# Reading a nanobody interface on a KTSC domain, one edit at a time

A lysine sat on a helix of the target, a bacterial KTSC domain-containing protein. Lysine has two characters, a positively charged tip and a long, greasy stem, and this one belonged to a mixed site of helix, strand and loop.

Target sequence: MRFEDVYFSKEDRYSIGLETDSGRYYISIPVSNGLVDYEEYYAIDTEQYKLFLGNKSAAIPFVEACRRHEHDDLLIQKPGTNRGTPV

Starting nanobody sequence: EVQLLESGGGEVQPGGSLRLSCAASGFTFSSMDMSWYRQAPGKQREWVSVIFYDGMTFYAESVKGRFTISRDNAKNTLYLQMSSLRAEDTAVYYCAKLLDESVPNLYVYWGQGTLVTVKP

Predicted complex (target, then binder):
Amino acid sequence: MRFEDVYFSKEDRYSIGLETDSGRYYISIPVSNGLVDYEEYYAIDTEQYKLFLGNKSAAIPFVEACRRHEHDDLLIQKPGTNRGTPV
Amino acid sequence: EVQLLESGGGEVQPGGSLRLSCAASGFTFSSMDMSWYRQAPGKQREWVSVIFYDGMTFYAESVKGRFTISRDNAKNTLYLQMSSLRAEDTAVYYCAKLLDESVPNLYVYWGQGTLVTVKP
């Protein structure tokens, strides 16, 4: 898998990009489990991708839902047994 | 068969301009989102710009104001107008056809690339 960010929000701590092996668009958020920091990647469709690139505030409800684990079905990489928490 | 053929690369002085072209065939060009990527020696490939089928465009921050992506659907051709070129723009530039939502599981398709060298 090759995750290639096209946008990063420092203030709201998320990224938007394309996974170029499968062609899947994503939003990613940083997480930490106290041992490692890593990214959780959530699949989004093309209309979401265009919306979020054109209007960054429109992504916030989706990002916050991801932080609450409300979009775990969209995770491109399934979490392990020591899943981190959003940072 | 999808084919993407980049051209227009070459050597240029700092501050100079180049126009890259990508001739596309094997798909309905006017219905596809298209993108430019680049890869400098020893670095990971990075996104440069995207143009959607409806003409909406976005740019990487490092090229905003200097590069312009465009398309000519009648000629099945994607363009990248580069101006105010800098040494850090030296890279192989790739044309990419992005995912078609109506045909799931298609991969990103890449051209062969065209080399842009900005002389010191």

The structures and binding outcomes described here all came from computation, with no experimental measurement behind them. Each variant made one edit to the best design so far and was compared with it. Numbering runs sequentially along each chain, without an antibody scheme, and CDR2 and CDR3 are two of the nanobody's variable loops.

## 1. Asparagine in place of Phe58

The binder's Phe58, in CDR2, became a small, polar asparagine. The starting design had no reliable placement on the target, so the ring's contacts were unknown. The result was a predicted loss. The variant could not be placed either, leaving the cause open.

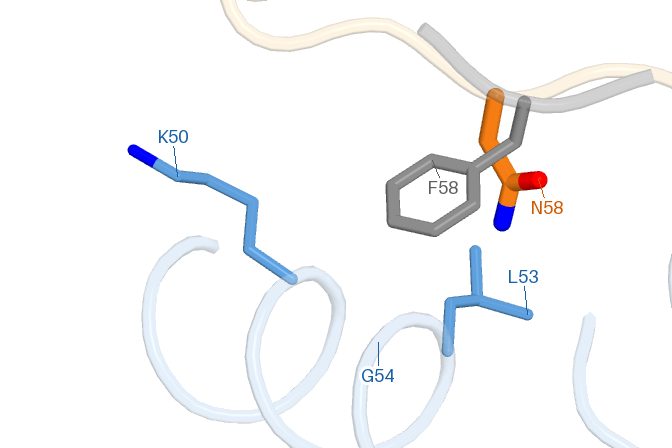
Asparagine (orange) in place of the binder's Phe58 (gray), with the target's Lys50, Leu53 and Gly54 in blue. Throughout, dashed lines are the polar contacts of just the one model drawn; the text counts only contacts that most of the models share.

## 2. Glycine in place of Val108

In CDR3, glycine removed the side chain of Val108, whose partners were likewise unknown. This variant was predicted to bind worse. Lost hydrophobic surface or a floppier loop might have been responsible, though no dependable structure supported either idea.

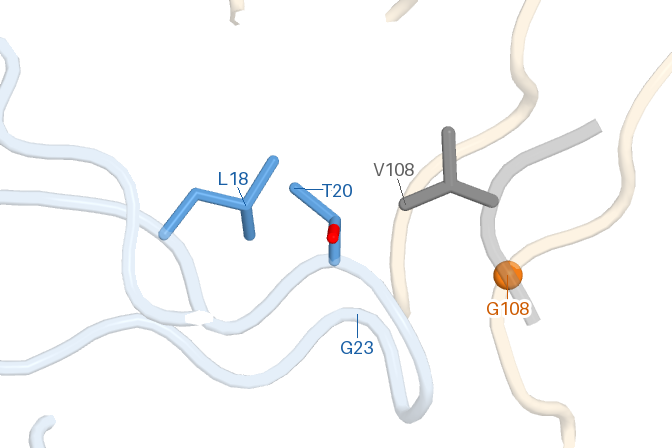
Glycine in place of Val108, with the target's Leu18, Thr20 and Gly23.

## 3. Threonine in place of Val108

Threonine kept the branched shape of the same valine but traded a methyl group for a hydroxyl. The nanobody became less likely to bind, by the model. Its contacts remained uncertain, but together with glycine, this hinted that the position preferred a nonpolar side chain.

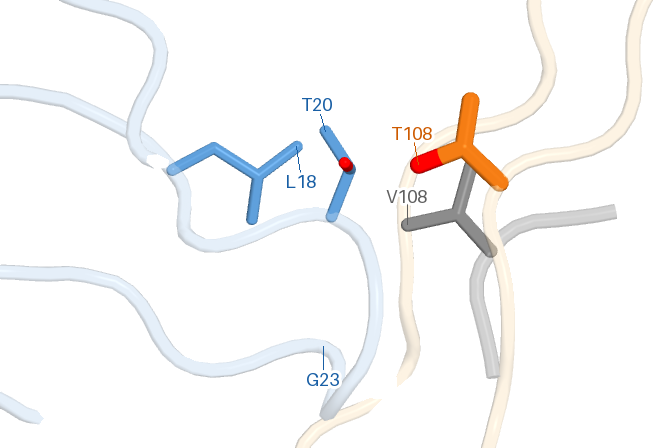
Threonine in place of Val108, alongside the target's Leu18, Thr20 and Gly23.

## 4. Tyrosine in place of Phe58

Back in CDR2, tyrosine added a hydroxyl to the ring of Phe58. The edit was predicted to destabilize the complex. There were no trustworthy contacts to explain why, but keeping an aromatic ring was apparently not enough.

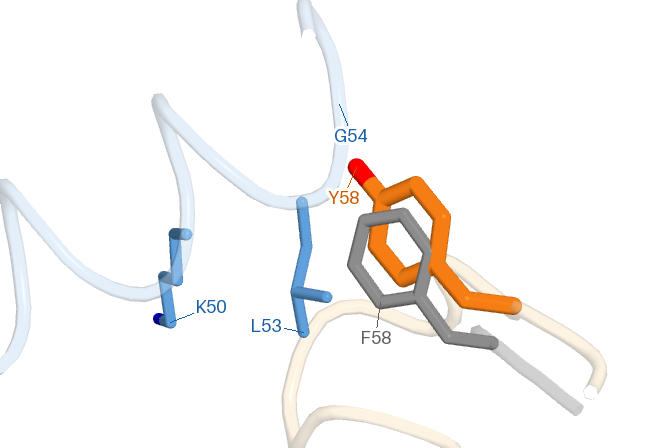
Tyrosine in place of Phe58, with the target's Lys50, Leu53 and Gly54.

## 5. Alanine in place of Phe58

Alanine cut the binder's Phe58 down to a methyl group. A predicted loss followed. The ring may have supplied useful hydrophobic surface, although the complex was too uncertain to show where.

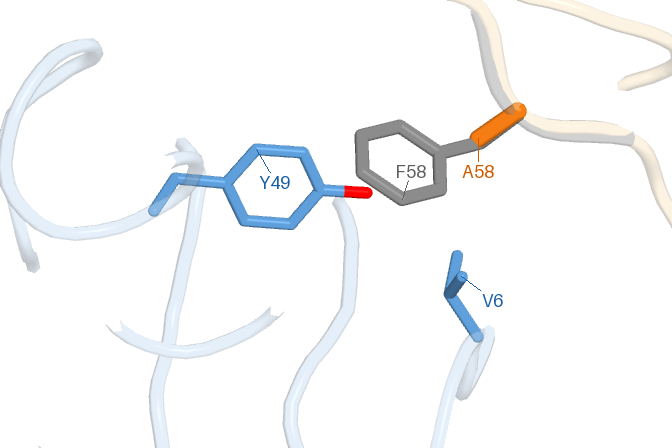
Alanine in place of Phe58, with the binders overlaid and the target's Val6 and Tyr49 drawn.

## 6. Tryptophan in place of Phe52

Another CDR2 phenylalanine with unknown partners, Phe52, grew into the double ring of tryptophan. The variant was predicted to bind worse. Extra bulk was a possible cause, but without a settled pose, no clash could be identified.

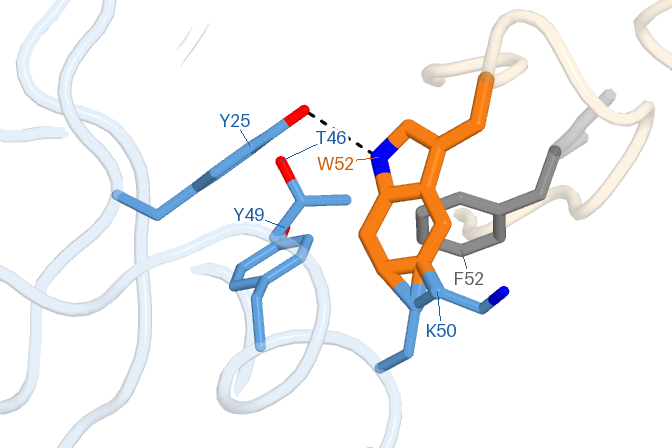
Tryptophan in place of Phe52, with the target's Tyr25, Thr46, Tyr49 and Lys50.

## 7. Isoleucine in place of Leu106

At Leu106 in CDR3, isoleucine moved the side chain's branch closer to the backbone. This made binding less likely, by the model. Neither design offered reliable contacts to account for the difference.

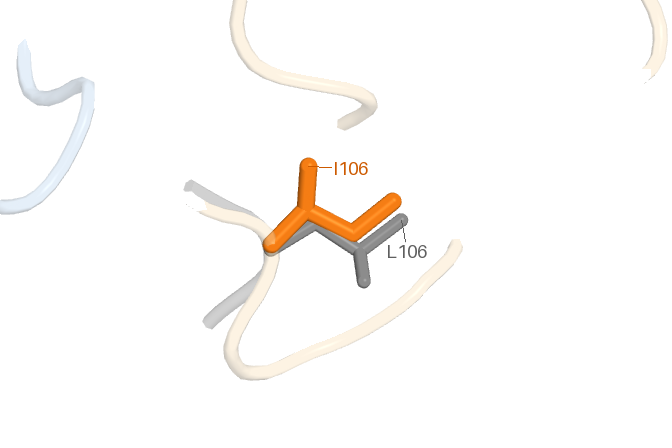
Isoleucine in place of Leu106, with no target residue close enough to draw.

## 8. Leucine in place of Met56

Met56, a flexible CDR2 residue with no established contacts, became a shorter, branched leucine. The edit brought a predicted gain, and this variant became the best design so far.

The nanobody now had a credible position on the target, with Leu56 resting against the target's helical lysine, Lys50. Leucine has fewer rotatable bonds than methionine, so it may have given up less freedom when settling against the lysine's hydrocarbon stem.

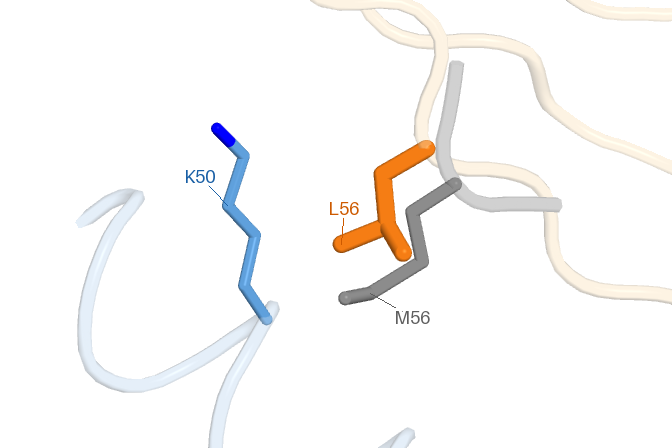
Leucine in place of Met56, with the target's Lys50.

## 9. Proline in place of Leu106

With Leu56 carried forward, proline replaced the binder's Leu106, which had only grazed Asp21 and Ser22 in a target loop. The outcome was a predicted loss. The placement became uncertain again. Since leucine had touched so little, proline's restricted backbone may have been a poor match for CDR3 as it then stood.

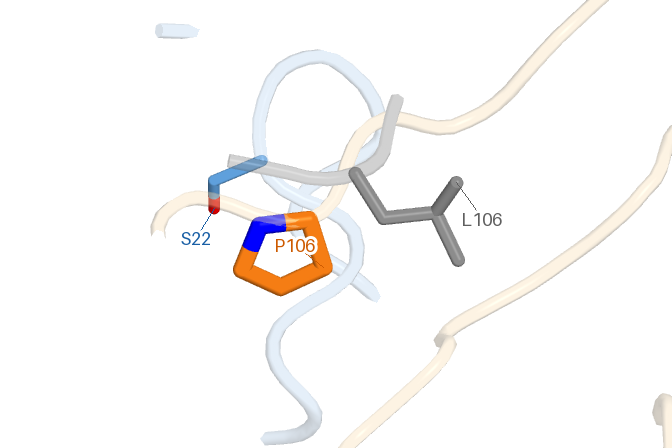
Proline in place of Leu106, with the target's Ser22.

## 10. Aspartate in place of Phe52

The binder's Phe52 lay against Tyr49 and Lys50 on the target helix, and aspartate exchanged its ring for a short, negative side chain. The variant was predicted to bind far worse and lost its defined pose. An acid near a lysine can look attractive, but any charge pairing apparently could not replace the ring's broad nonpolar contact.

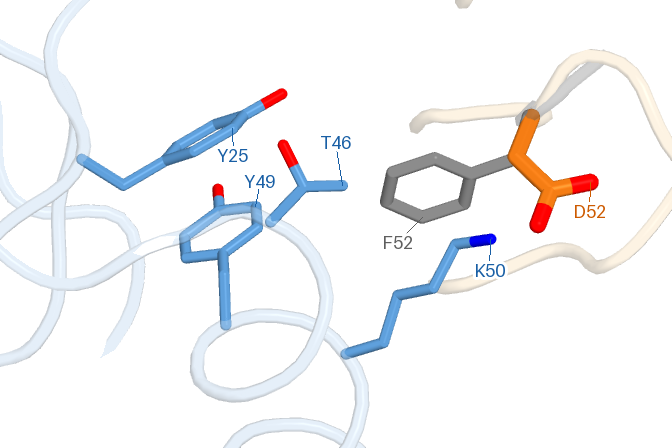
Aspartate in place of Phe52, with the binders overlaid and the target's Tyr25, Thr46, Tyr49 and Lys50 drawn.

## 11. Histidine in place of Phe58

Histidine offered a smaller, more polar ring at the binder's Phe58, which could now be seen covering the target's Leu53 and Gly54. The predicted loss was large, and no clear binding arrangement remained. Glycine leaves a helix's backbone exposed, and beside a leucine it probably formed a shallow shelf better suited to a flat, hydrophobic ring.

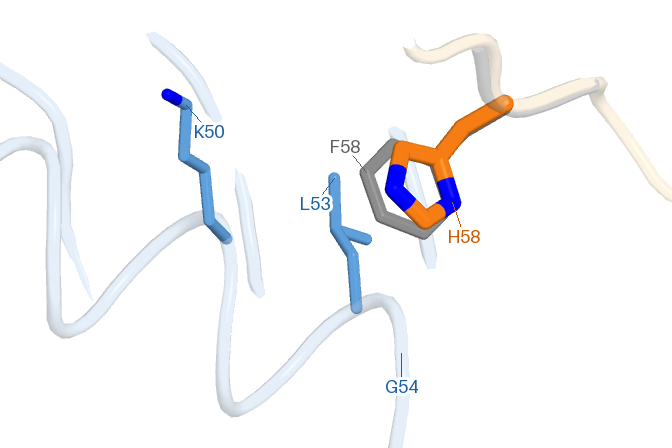
Histidine in place of Phe58, with the binders overlaid and the target's Lys50, Leu53 and Gly54 drawn.

## 12. Asparagine in place of Phe58, with Leu56

Asparagine again replaced Phe58, this time in a design where the ring met the target's Leu53 and Gly54. The nanobody was far less likely to bind, by the model. Its new contacts were unresolved, but a short amide, which is costly to take out of water, seemed a poor cover for that nonpolar shelf.

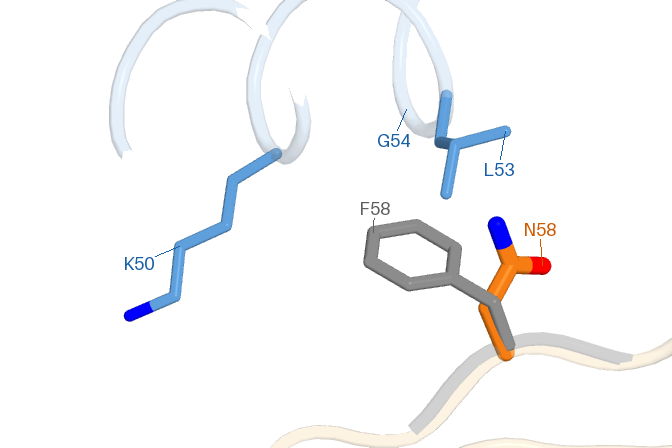
Asparagine in place of Phe58, in an overlay showing the target's Lys50, Leu53 and Gly54.

## 13. Phenylalanine in place of Tyr107

Tyr107 in CDR3 just brushed the target's Asp21, and phenylalanine removed its hydroxyl. This was predicted to destabilize the complex. The pose became unreliable, a result that so faint an original contact did not readily explain.

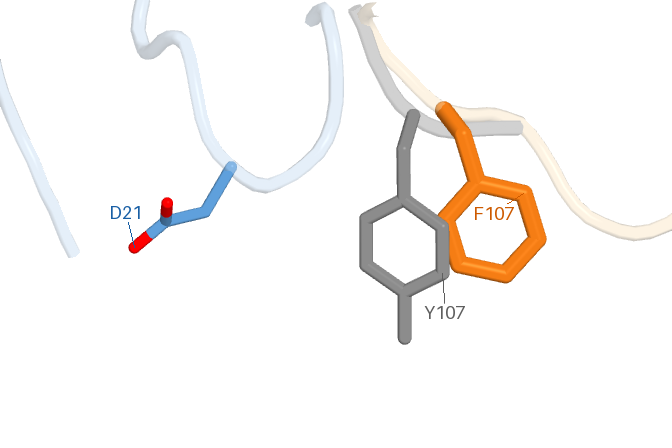
Phenylalanine in place of Tyr107, with the target's Asp21.

## 14. Proline in place of Leu99

Near the start of CDR3, proline replaced Leu99, which had leaned on the target's Gly23. The variant was predicted to bind far better and became the best design so far, carrying both Leu56 and Pro99.

Pro99 kept the contact with Gly23 and also reached Leu18, on a target strand. Farther along CDR3, Glu101 gained a contact with the target's Asp45. Proline's ring limits backbone rotation, so it may have held the loop in a complementary shape while supplying a compact hydrophobic surface of its own.

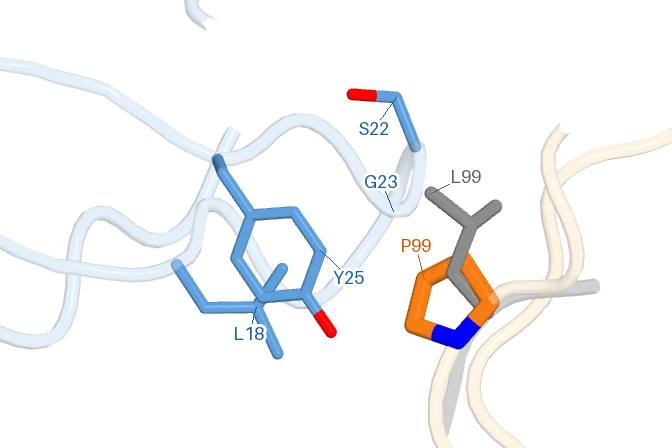
Proline in place of Leu99, with the target's Leu18, Ser22, Gly23 and Tyr25.

## 15. Methionine in place of Phe58

Methionine put a flexible hydrophobic chain where the binder's Phe58 sat over the target's Leu53 and Gly54. A large predicted loss resulted, and the nanobody could no longer be placed with confidence. Greasiness alone appeared insufficient. Taken with the other edits here, this suggested a need for phenylalanine's combination of size, flatness and lack of polar groups.

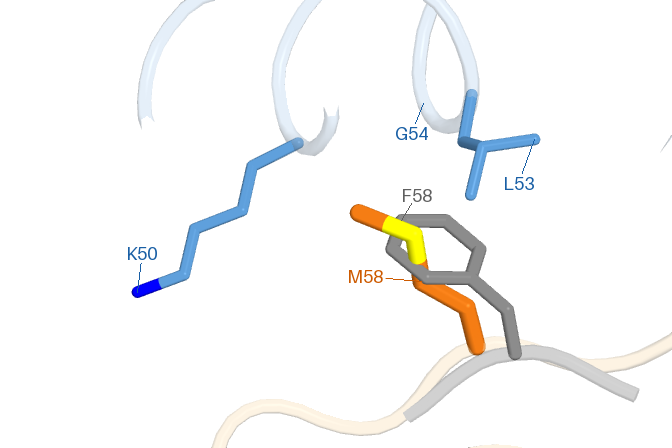
Methionine in place of Phe58, with the target's Lys50, Leu53 and Gly54.

## 16. Proline in place of Leu106, with Pro99

In the design containing Pro99, the binder's Leu106 rested on the target's Gly23. Replacing it with proline was predicted to stabilize the complex, and Pro106 joined Leu56 and Pro99 in the best design so far.

The new proline only skimmed the target's Ser22 and Gly23, so direct packing did not explain the gain. The same edit had been a predicted loss in variant 9, and the two backgrounds differed only at position 99. Pro99 may have shifted CDR3 into a shape that a second proline could reinforce.

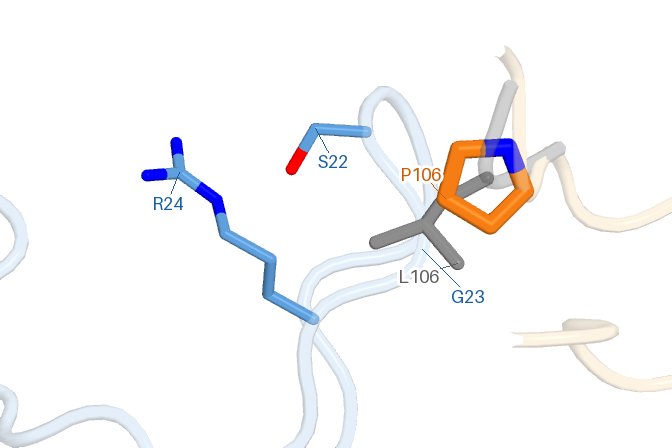
Proline in place of Leu106, with the target's Ser22, Gly23 and Arg24.

## 17. Glutamine in place of Phe52

Glutamine, polar but uncharged, replaced the CDR2 ring that pressed against the target's Tyr49 and Lys50. Binding became far less likely, by the model, and no dependable contacts emerged. Since a neutral amide also fared badly, aspartate's earlier trouble probably went beyond charge to the loss of the ring. Tryptophan's result suggested that the ring's size mattered too.

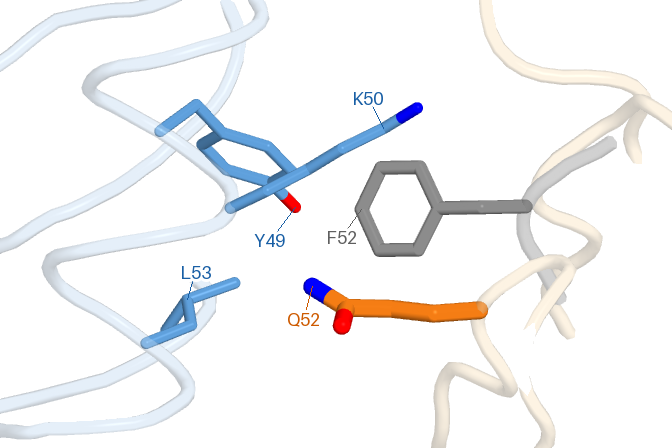
Glutamine in place of Phe52, with the target's Tyr49, Lys50 and Leu53.

## 18. Glutamine in place of Asp54

Asp54 in CDR2 formed a salt bridge with the target's Lys50, and glutamine made the side chain longer and neutral. The variant was predicted to bind far worse, with its position on the target left in doubt. Losing the charge pair was the likeliest reason, although the added length could also have contributed.

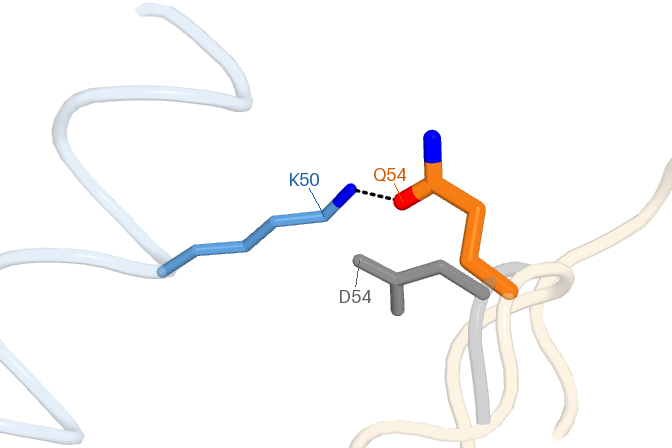
Glutamine in place of Asp54, with the target's Lys50.

## What this target wants from a binder

The best design overall was variant 16, with leucine in place of Met56 and prolines in place of Leu99 and Leu106. It was predicted to bind far better than the start, and its interface was modelled with confidence.

Final nanobody sequence: EVQLLESGGGEVQPGGSLRLSCAASGFTFSSMDMSWYRQAPGKQREWVSVIFYDGLTFYAESVKGRFTISRDNAKNTLYLQMSSLRAEDTAVYYCAKLPDESVPNPYVYWGQGTLVTVKP

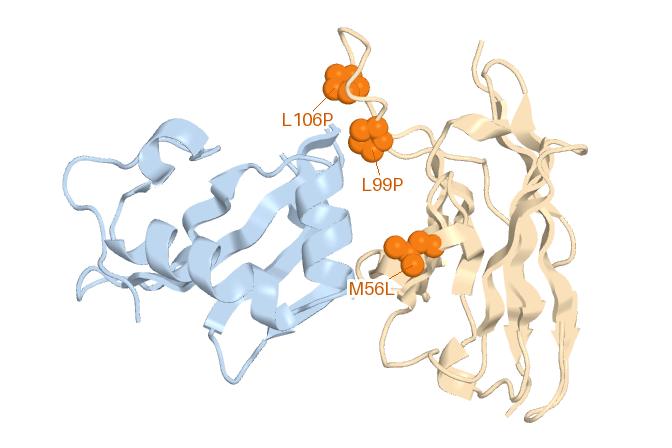
The whole final complex, with the target in pale blue, the binder in pale orange and the side chains that differ from the start as orange spheres.

On the target helix, the predictions favored a CDR2 that served both characters of Lys50. The binder's Asp54 paired with its charge, while Leu56 and Phe52 packed against the residue. Phe52 also met the target's Tyr49, and Phe58 covered the target's Leu53 and Gly54. Phenylalanine outranked every alternative tried at both positions.

Against the target's strands and adjoining loop, the predictions favored compact nonpolar side chains in CDR3. Pro99 met the target's Leu18 and Gly23, and Val108 met its Leu18 and Thr20. Pro106 helped only once Pro99 was present, and tyrosine was preferred to phenylalanine at 107 for unclear reasons.

Other modelled contacts were never tested by an edit. The binder's Glu101 lay against the target's Asp45 and Thr46, hydrogen bonding to the latter. In the framework, Trp47 touched the target's Val6 and Trp110 its Thr20. The framework's Arg45 formed a salt bridge with the target's Glu4 and a hydrogen bond with Thr20, though it also sat near the like charge of the target's Arg2.

For a new binder, the predictions favored phenylalanines at 52 and 58, an acid at 54, leucine at 56, valine at 108 and the pair of CDR3 prolines. They argued against resizing either ring or making it polar, neutralizing Asp54, stripping Val108 of its nonpolar surface, and placing proline at 106 while leucine remained at 99.